Researcher: The target is a bacterial stress-response A/B barrel domain-containing protein: MTHNVFFWLKDNQNIKLFESEAIKLTLIDSVDRGTLGKTALTPEREVTDKSFTYHLSLSFSNIDAHNAYQDDSIHKDFVSKCKDMWERVIVYDTEDII

The starting binder is a nanobody: QWQLVESGGGLVQAGGSLRLSCTASGFITSILIMGWYRQTAGNEREWVALILPNGMVIYADSVKGRFTISRDNAKNTVYLQMNSLKPEDTAVYYCTAYDMRHGGNKKKYWGQGTPVTVSS

Structure prediction before any mutation:
């Protein structure tokens, strides 16, 4: 399963702190693969939404690994340090068909 | 075959300094996330410092301002300069490398550890 989080940061935030704390999430033991990215320079299209600041993508073997990530002290520390930095967050969790 | 070999540990008085080295063989350190974890007796290994391929450095709050991580790509070596050492820094320090390459799960590698003792 893939856990996709899109962040919209408030203006004038400490983006170095956000990036450093979010990168630590990708290194949590129960995470199989992880990336932190930002909006790519693709062409503008009607279906393209470039308004987000960051995309966190994490893959897990199963729901138990996802739950272990949610309970990890690194994840709790990220929320504690960074929750007030964003104005919006959206999560899309997906299960692979292929 | 891959190896991570730490050196530079030892006994030091509180307020002193040590420099740890981690020499990697069998891969190119410039494309890995590298860093240091430490383990105190009876506890899990805890994160200390990381250096990313792009040069970004990340520290645990407990060591910010006292420890400095750096990398010498020509020598495949990562350093941890530890200043203003406290008794709480007493631990076995492990060199760590993460391969975050595309197409596969992340892989984490450990060194054998180097003991550091900070006496009060």
């Amino acid at each position: 399963m893939t856990h996709n989080v899109f962040f919209w940061l408030k203006d004038n935030q400490n983006i170095k702190l956000f990036e450093s704390e979010a990168i630590k999430l990708t290194l949590i033991d129960s995470v199989d693969r992880g990336t932190l990215g930002k909006t790519a320079l693709t062409p503008e299209r009607e279906v393209t939404d470039k308004s987000f600041t960051y995309h966190l993508s994490l893959s897990f073997s199963n729901i138990d690994a996802h739950n272990a990530y949610q309970d990890d002290s690194i994840h709790k520390d990220f929320v504690s340090k960074c929750k007030d930095m964003w104005e919006r967050v959206i999560v899309y969790d997906t299960e692979d068909i292929i | 075959q891959w190896q991570l070999v730490e050196s530079g540990g030892g006994l030091v008085q509180a307020g002193g300094s040590l420099r740890l080295s981690c020499t990697a063989s069998g891969f190119i350190t410039s494309i890995l996330i590298m860093g240091w974890y430490r383990q105190t007796a009876g506890n899990e290994r805890e994160w200390v410092a990381l250096i990313l391929p792009n040069g970004m450095v990340i520290y645990a709050d407990s060591v910010k301002g006292r420890f400095t991580i750096s990398r010498d790509n020509a020598k495949n070596t990562v350093y941890l300069q530890m200043n203003s050492l406290k008794p709480e820094d007493t631990a076995v320090y492990y060199c760590t490398a993460y391969d975050m390459r595309h197409g596969g799960n992340k892989k984490k590698y450990w060194g054998q550890g180097t003991p550091v003792t900070v006496s009060s």

How does it sit?

Modeller: All structures and effects described here are computed, not measured. Numbering is sequential along each chain, rather than by an antibody scheme. The binder's Met56 and Ile58, in CDR2, and framework Trp47 lie along a target helix bearing Glu19, Ser20, Ile23 and Lys24. In CDR3, Tyr98, Met100 and Lys106 gather around target Leu27, and the loop reaches the target strand at Asp32. Salt bridges join binder Asp61 to target Lys81 and binder Lys108 to target Asp29.

Researcher: What does G104D do in CDR3?

Modeller: It is predicted to weaken binding. Gly104 only grazes target Arg33, and the aspartate variant cannot be placed reliably. Repulsion from target Asp32 is one possible cause.

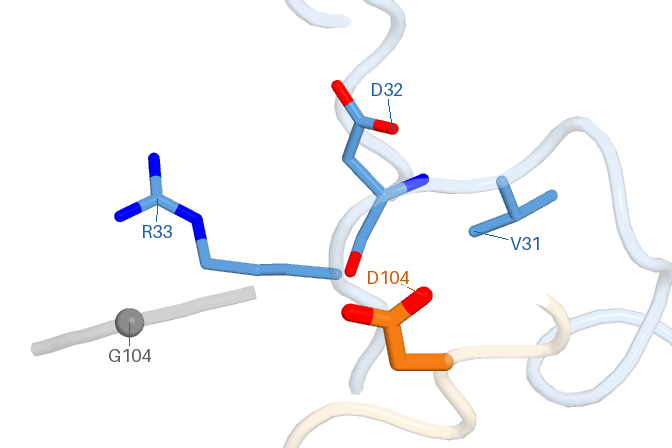
G104D overlaid on the earlier pose near target Val31, Asp32 and Arg33, with the old side chain gray, the new orange and target residues blue. Throughout, dashed lines are the polar contacts of just the one model drawn; the text counts only contacts that most of the models share.

Researcher: And M56R, in CDR2?

Modeller: Predicted affinity decreases, so the start remains the reference, the best design so far. Met56 rests against target Glu19, Ser20 and Ile23. With arginine, no dependable arrangement emerges to show what replaces those contacts.

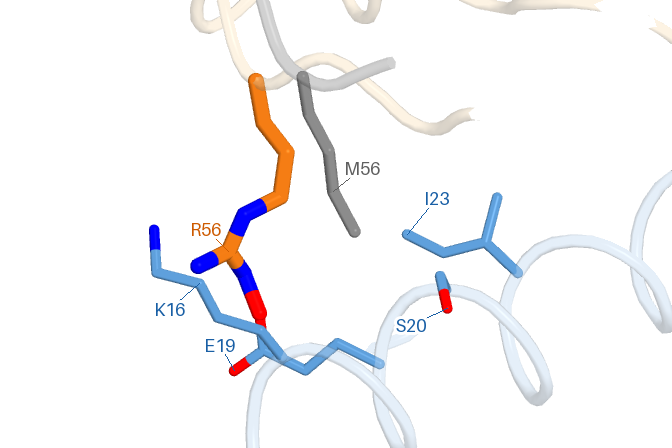
M56R with target Lys16, Glu19, Ser20 and Ile23.

Researcher: What about G104Q/N105P?

Modeller: The pair is predicted to be advantageous and becomes the reference. Gln104 brushes target Arg33, as glycine does. Asn105 sits against target Asp32, whereas proline only skims Asp32 and Arg33. These contacts don't explain the gain, and this round cannot separate the two mutations.

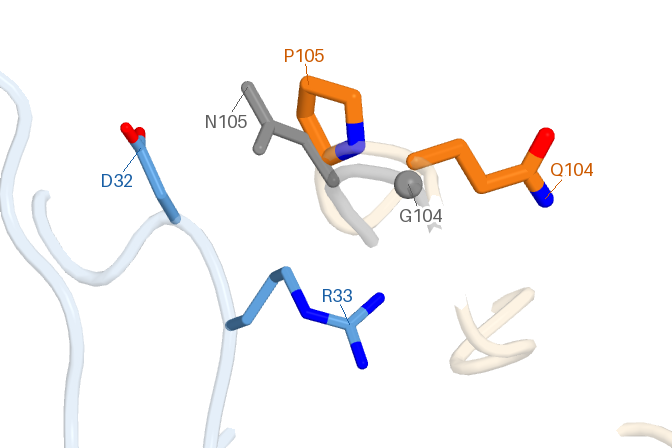
G104Q/N105P beside target Asp32 and Arg33.

Researcher: How does M56R/Q104R fare on that background?

Modeller: Predicted affinity is lower. Arg56 forms a salt bridge with target Glu19 and hydrogen bonds to Ser20 and the Lys16 backbone, but target Ile23 loses contact with both this position and binder Leu52. Arg104, like glutamine, hardly reaches target Arg33. Lost nonpolar contact or neighbouring positive charges could be responsible.

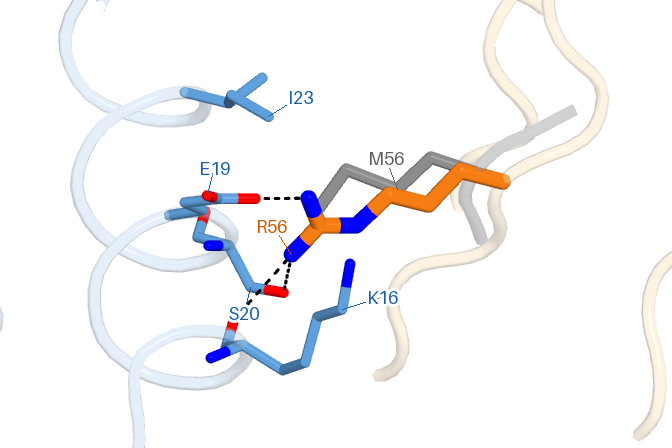
M56R among target Lys16, Glu19, Ser20 and Ile23.

Researcher: What happens with T29F, in CDR1?

Modeller: Predicted affinity increases, and Phe29 is carried forward. Neither threonine nor phenylalanine keeps a steady contact with the target, and binder Lys106 loses a hydrogen bond to the backbone of target Thr26. The contacts offer no explanation, though an indirect effect on loop shape is conceivable.

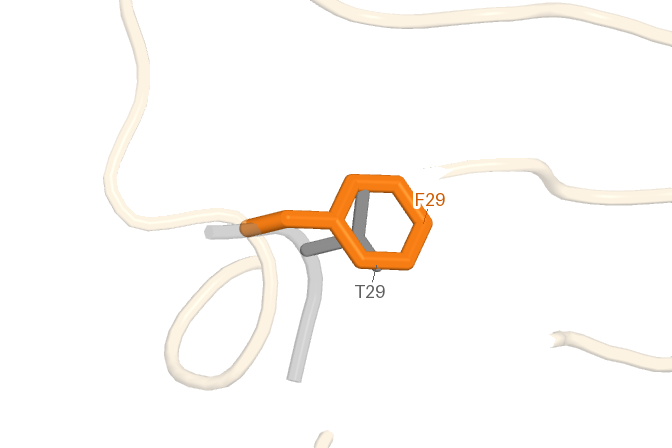
T29F, with no target residue close enough to draw.

Researcher: What does L52T/G103P do, across CDR2 and CDR3?

Modeller: It is predicted to be very damaging. Leu52 lies against target Ile23, while Gly103 scarcely meets target Arg33. The variant has no trustworthy placement. A small polar threonine may cover Ile23 poorly, or proline may distort CDR3.

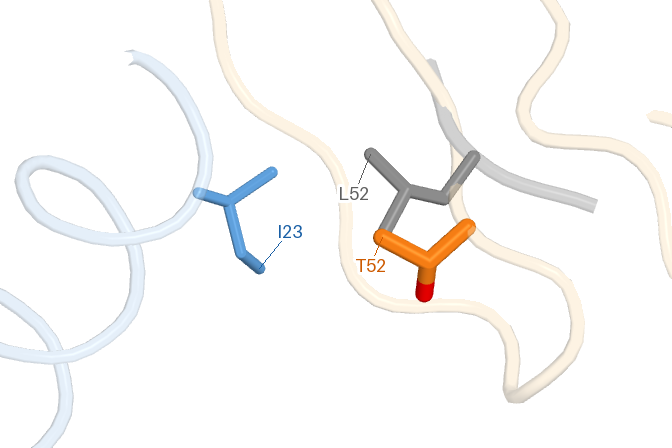
L52T next to target Ile23.

Researcher: And P105N, restoring the asparagine?

Modeller: That is predicted to strengthen binding, giving a new reference. Where proline makes only glancing contact, Asn105 settles against target Asp32 and hydrogen bonds to Arg33. The backbone of binder Gln104 also gains a hydrogen bond to that arginine. A polar amide and a less constrained backbone probably suit this charged strand. This also suggests that the earlier pair owes its gain to the glutamine.

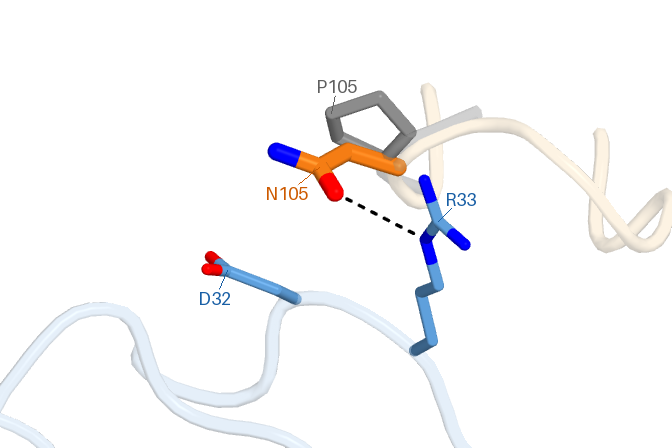
P105N beside target Asp32 and Arg33.

Researcher: How about L52V/G103S?

Modeller: By the model, it is far less likely to bind. Leu52's contact with target Ile23 and Gly103's light touch on target Arg33 are again at stake, and the resulting complex is too uncertain to read. Valine is nonpolar but, like threonine, shorter than leucine, so reach may matter. However, both rounds also remove Gly103, whose flexibility could equally be the issue.

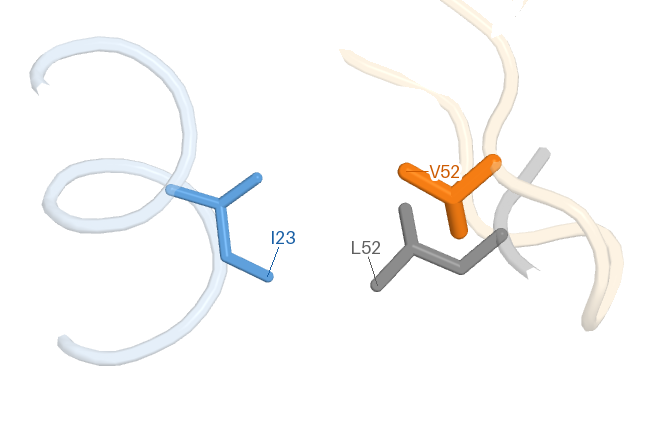
L52V next to target Ile23.

Researcher: What is the effect of N105Y?

Modeller: Predicted affinity decreases. Tyrosine lies against target Asp32 and Arg33 but lacks asparagine's hydrogen bond to Arg33. Next door, binder Lys106 gains a hydrogen bond to the target's Thr26 backbone and no longer rests on Val31. Extra bulk seems a poor substitute for a well-placed amide.

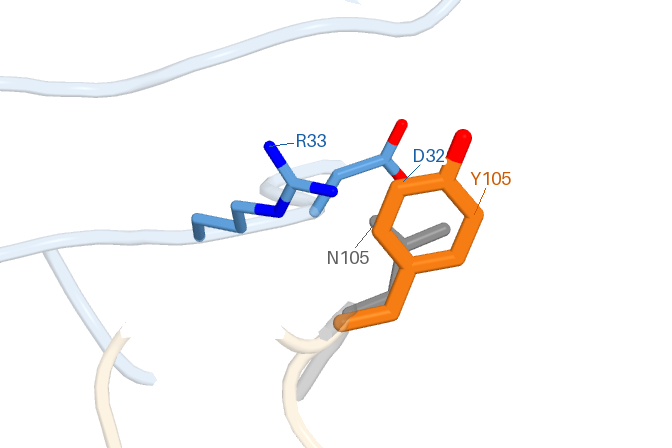
N105Y with target Asp32 and Arg33.

Researcher: And M56R alone, on the current reference?

Modeller: Here it is predicted to be tolerated, with about the same result, and the reference keeps methionine. Arginine again makes the salt bridge to target Glu19 and the hydrogen bonds to Ser20 and the Lys16 backbone, but now it also preserves methionine's contact with Ile23. That may be why it fares differently from the earlier arginine variants. Its effect evidently depends on the rest of the binder, and added polar contacts need not bring a net gain.

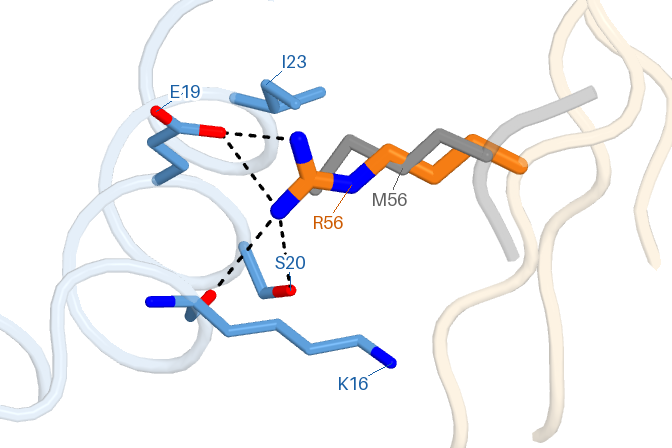
M56R alongside target Lys16, Glu19, Ser20 and Ile23.

Researcher: What about K106M, in CDR3?

Modeller: It is predicted to weaken binding greatly. Lys106 lies against target Leu27 and Val31, hydrogen bonds to the backbones of Ile28 and Val31, and pairs its own backbone with that of Asp32. The methionine variant cannot be positioned with confidence. Methionine has a long nonpolar chain but no ammonium group to donate hydrogen bonds, which probably costs the hold on this target loop.

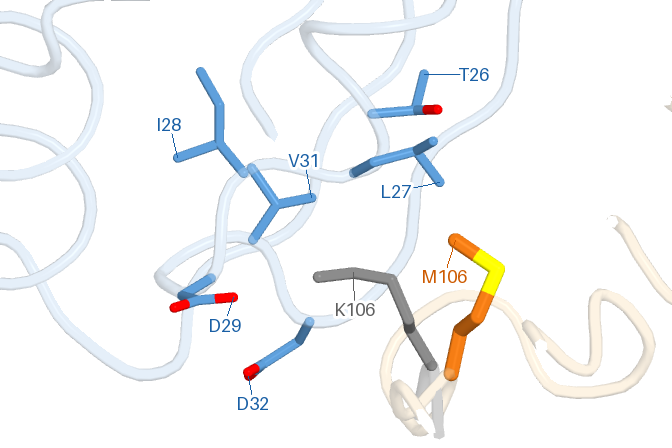
K106M overlaid on the earlier pose among target Thr26, Leu27, Ile28, Asp29, Val31 and Asp32.

Researcher: And Y98V, earlier in CDR3?

Modeller: Predicted affinity is much lower. Tyrosine's ring presses on target Leu27, which valine hardly reaches. Binder Lys106 also stops resting on Leu27 and Val31. Binder Met100 gains contact with target Gly34, and Lys106 a hydrogen bond to the Thr26 backbone, but these apparently do not compensate. The ring likely both covers Leu27 and supports its neighbours.

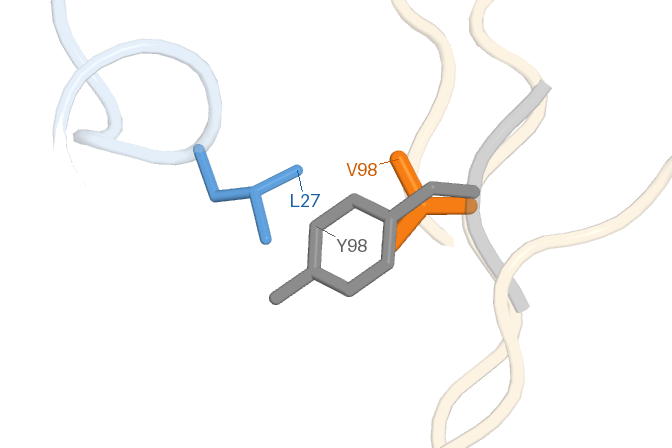
Y98V facing target Leu27.

Researcher: How does I58V fare, in CDR2?

Modeller: Predicted affinity decreases sharply. Ile58 fits against target Ser20 and Ile23, and with valine the binder finds no reliable position. The difference is a single carbon, which suggests that a close fit to this helix matters.

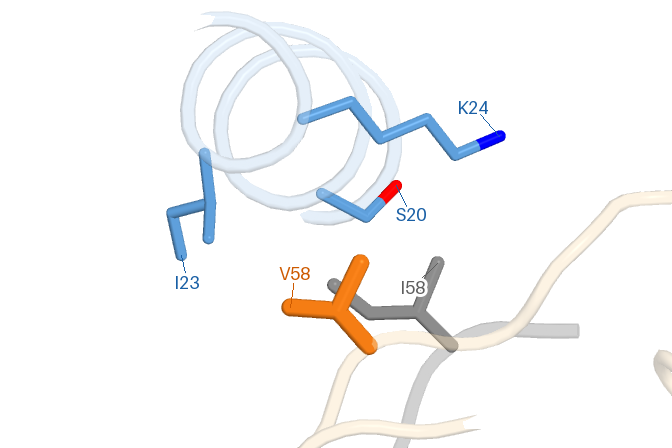
I58V near target Ser20, Ile23 and Lys24.

Researcher: What happens with Y98K/M100W?

Modeller: Together they are predicted to be severely damaging. In the reference, both positions touch target Leu27, and Met100 also meets Thr26. The variant's contacts cannot be read with confidence. Lysine may put a charge against a nonpolar patch, and tryptophan may crowd it, but their effects cannot be separated.

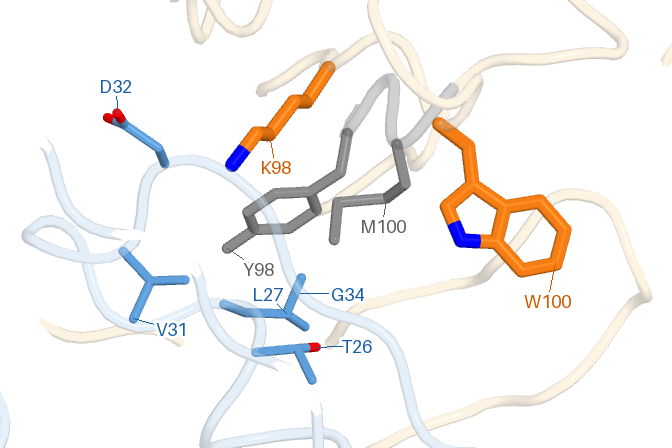
Y98K/M100W with target Thr26, Leu27, Val31, Asp32 and Gly34.

Researcher: And L50M, in CDR2?

Modeller: The model makes that design much less likely to bind. Leu50 also sits against target Leu27, and no dependable complex emerges with methionine. Both side chains are nonpolar, so leucine's branched shape may be what counts.

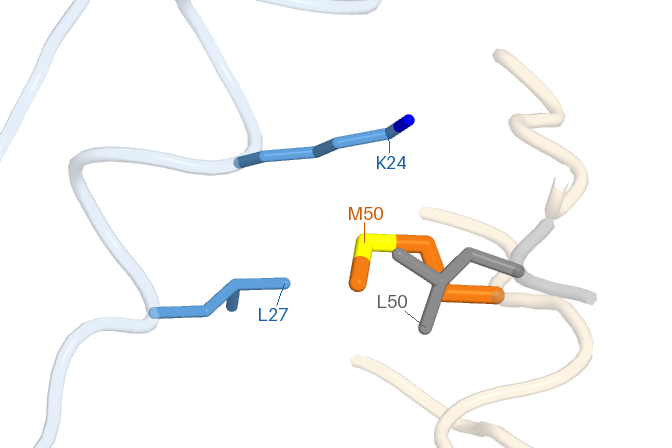
L50M beside target Lys24 and Leu27.

Researcher: What does I33L do, in CDR1?

Modeller: Predicted affinity is far lower. Ile33 only grazes target Leu27, and the leucine variant's placement is uncertain. So faint a contact doesn't explain the loss, though moving the branch point might disturb neighbouring binder residues.

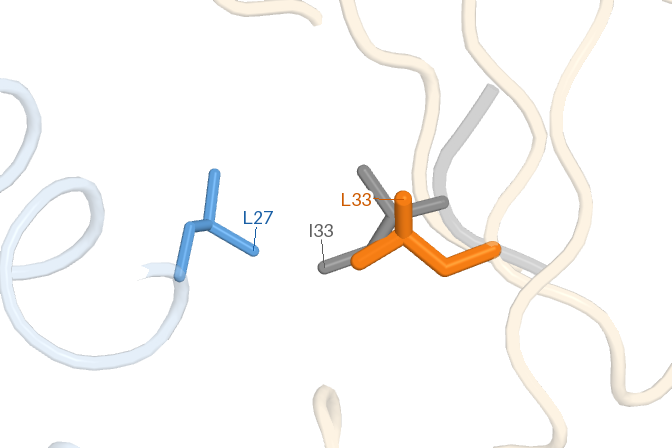
I33L near target Leu27.

Researcher: Which design ranks best overall?

Modeller: The one carrying T29F/G104Q, with position 105 back to asparagine. Its predicted affinity is far higher than the start's, and its interface is modelled with moderate confidence.

Its sequence is: QWQLVESGGGLVQAGGSLRLSCTASGFIFSILIMGWYRQTAGNEREWVALILPNGMVIYADSVKGRFTISRDNAKNTVYLQMNSLKPEDTAVYYCTAYDMRHGQNKKKYWGQGTPVTVSS

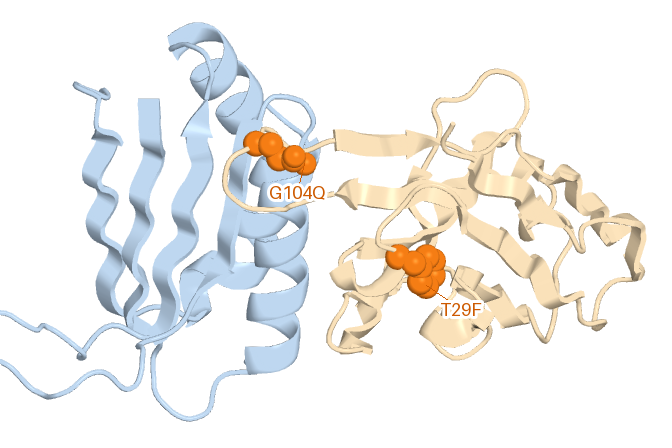
The whole final complex, with the target pale blue, the binder pale orange and the T29F/G104Q side chains as orange spheres.

Researcher: So what does this target want from a binder?

Modeller: The predictions favor a closely fitted nonpolar surface over target Ile23 and Leu27. Binder Leu52, Met56 and Ile58 cover the first, and Leu50, Tyr98 and Met100 surround the second. On the adjoining target loop and strand, they favor hydrogen bonding, from binder Lys106 to the backbone and from Asn105 to Arg33, with glutamine at 104. Phe29 is favored too, for reasons the contacts don't reveal. Binder Trp47 and the salt bridges from Asp61 and Lys108 remain in the interface, but no round tests them.

The predictions argue against shortening binder positions 58 or 98, replacing Leu52 and Gly103 together, and putting aspartate at 104, proline or tyrosine at 105, or methionine at 106. Arginine at 56 is neutral at best. Near target Leu27, even conservative swaps such as L50M and I33L carry a large predicted cost.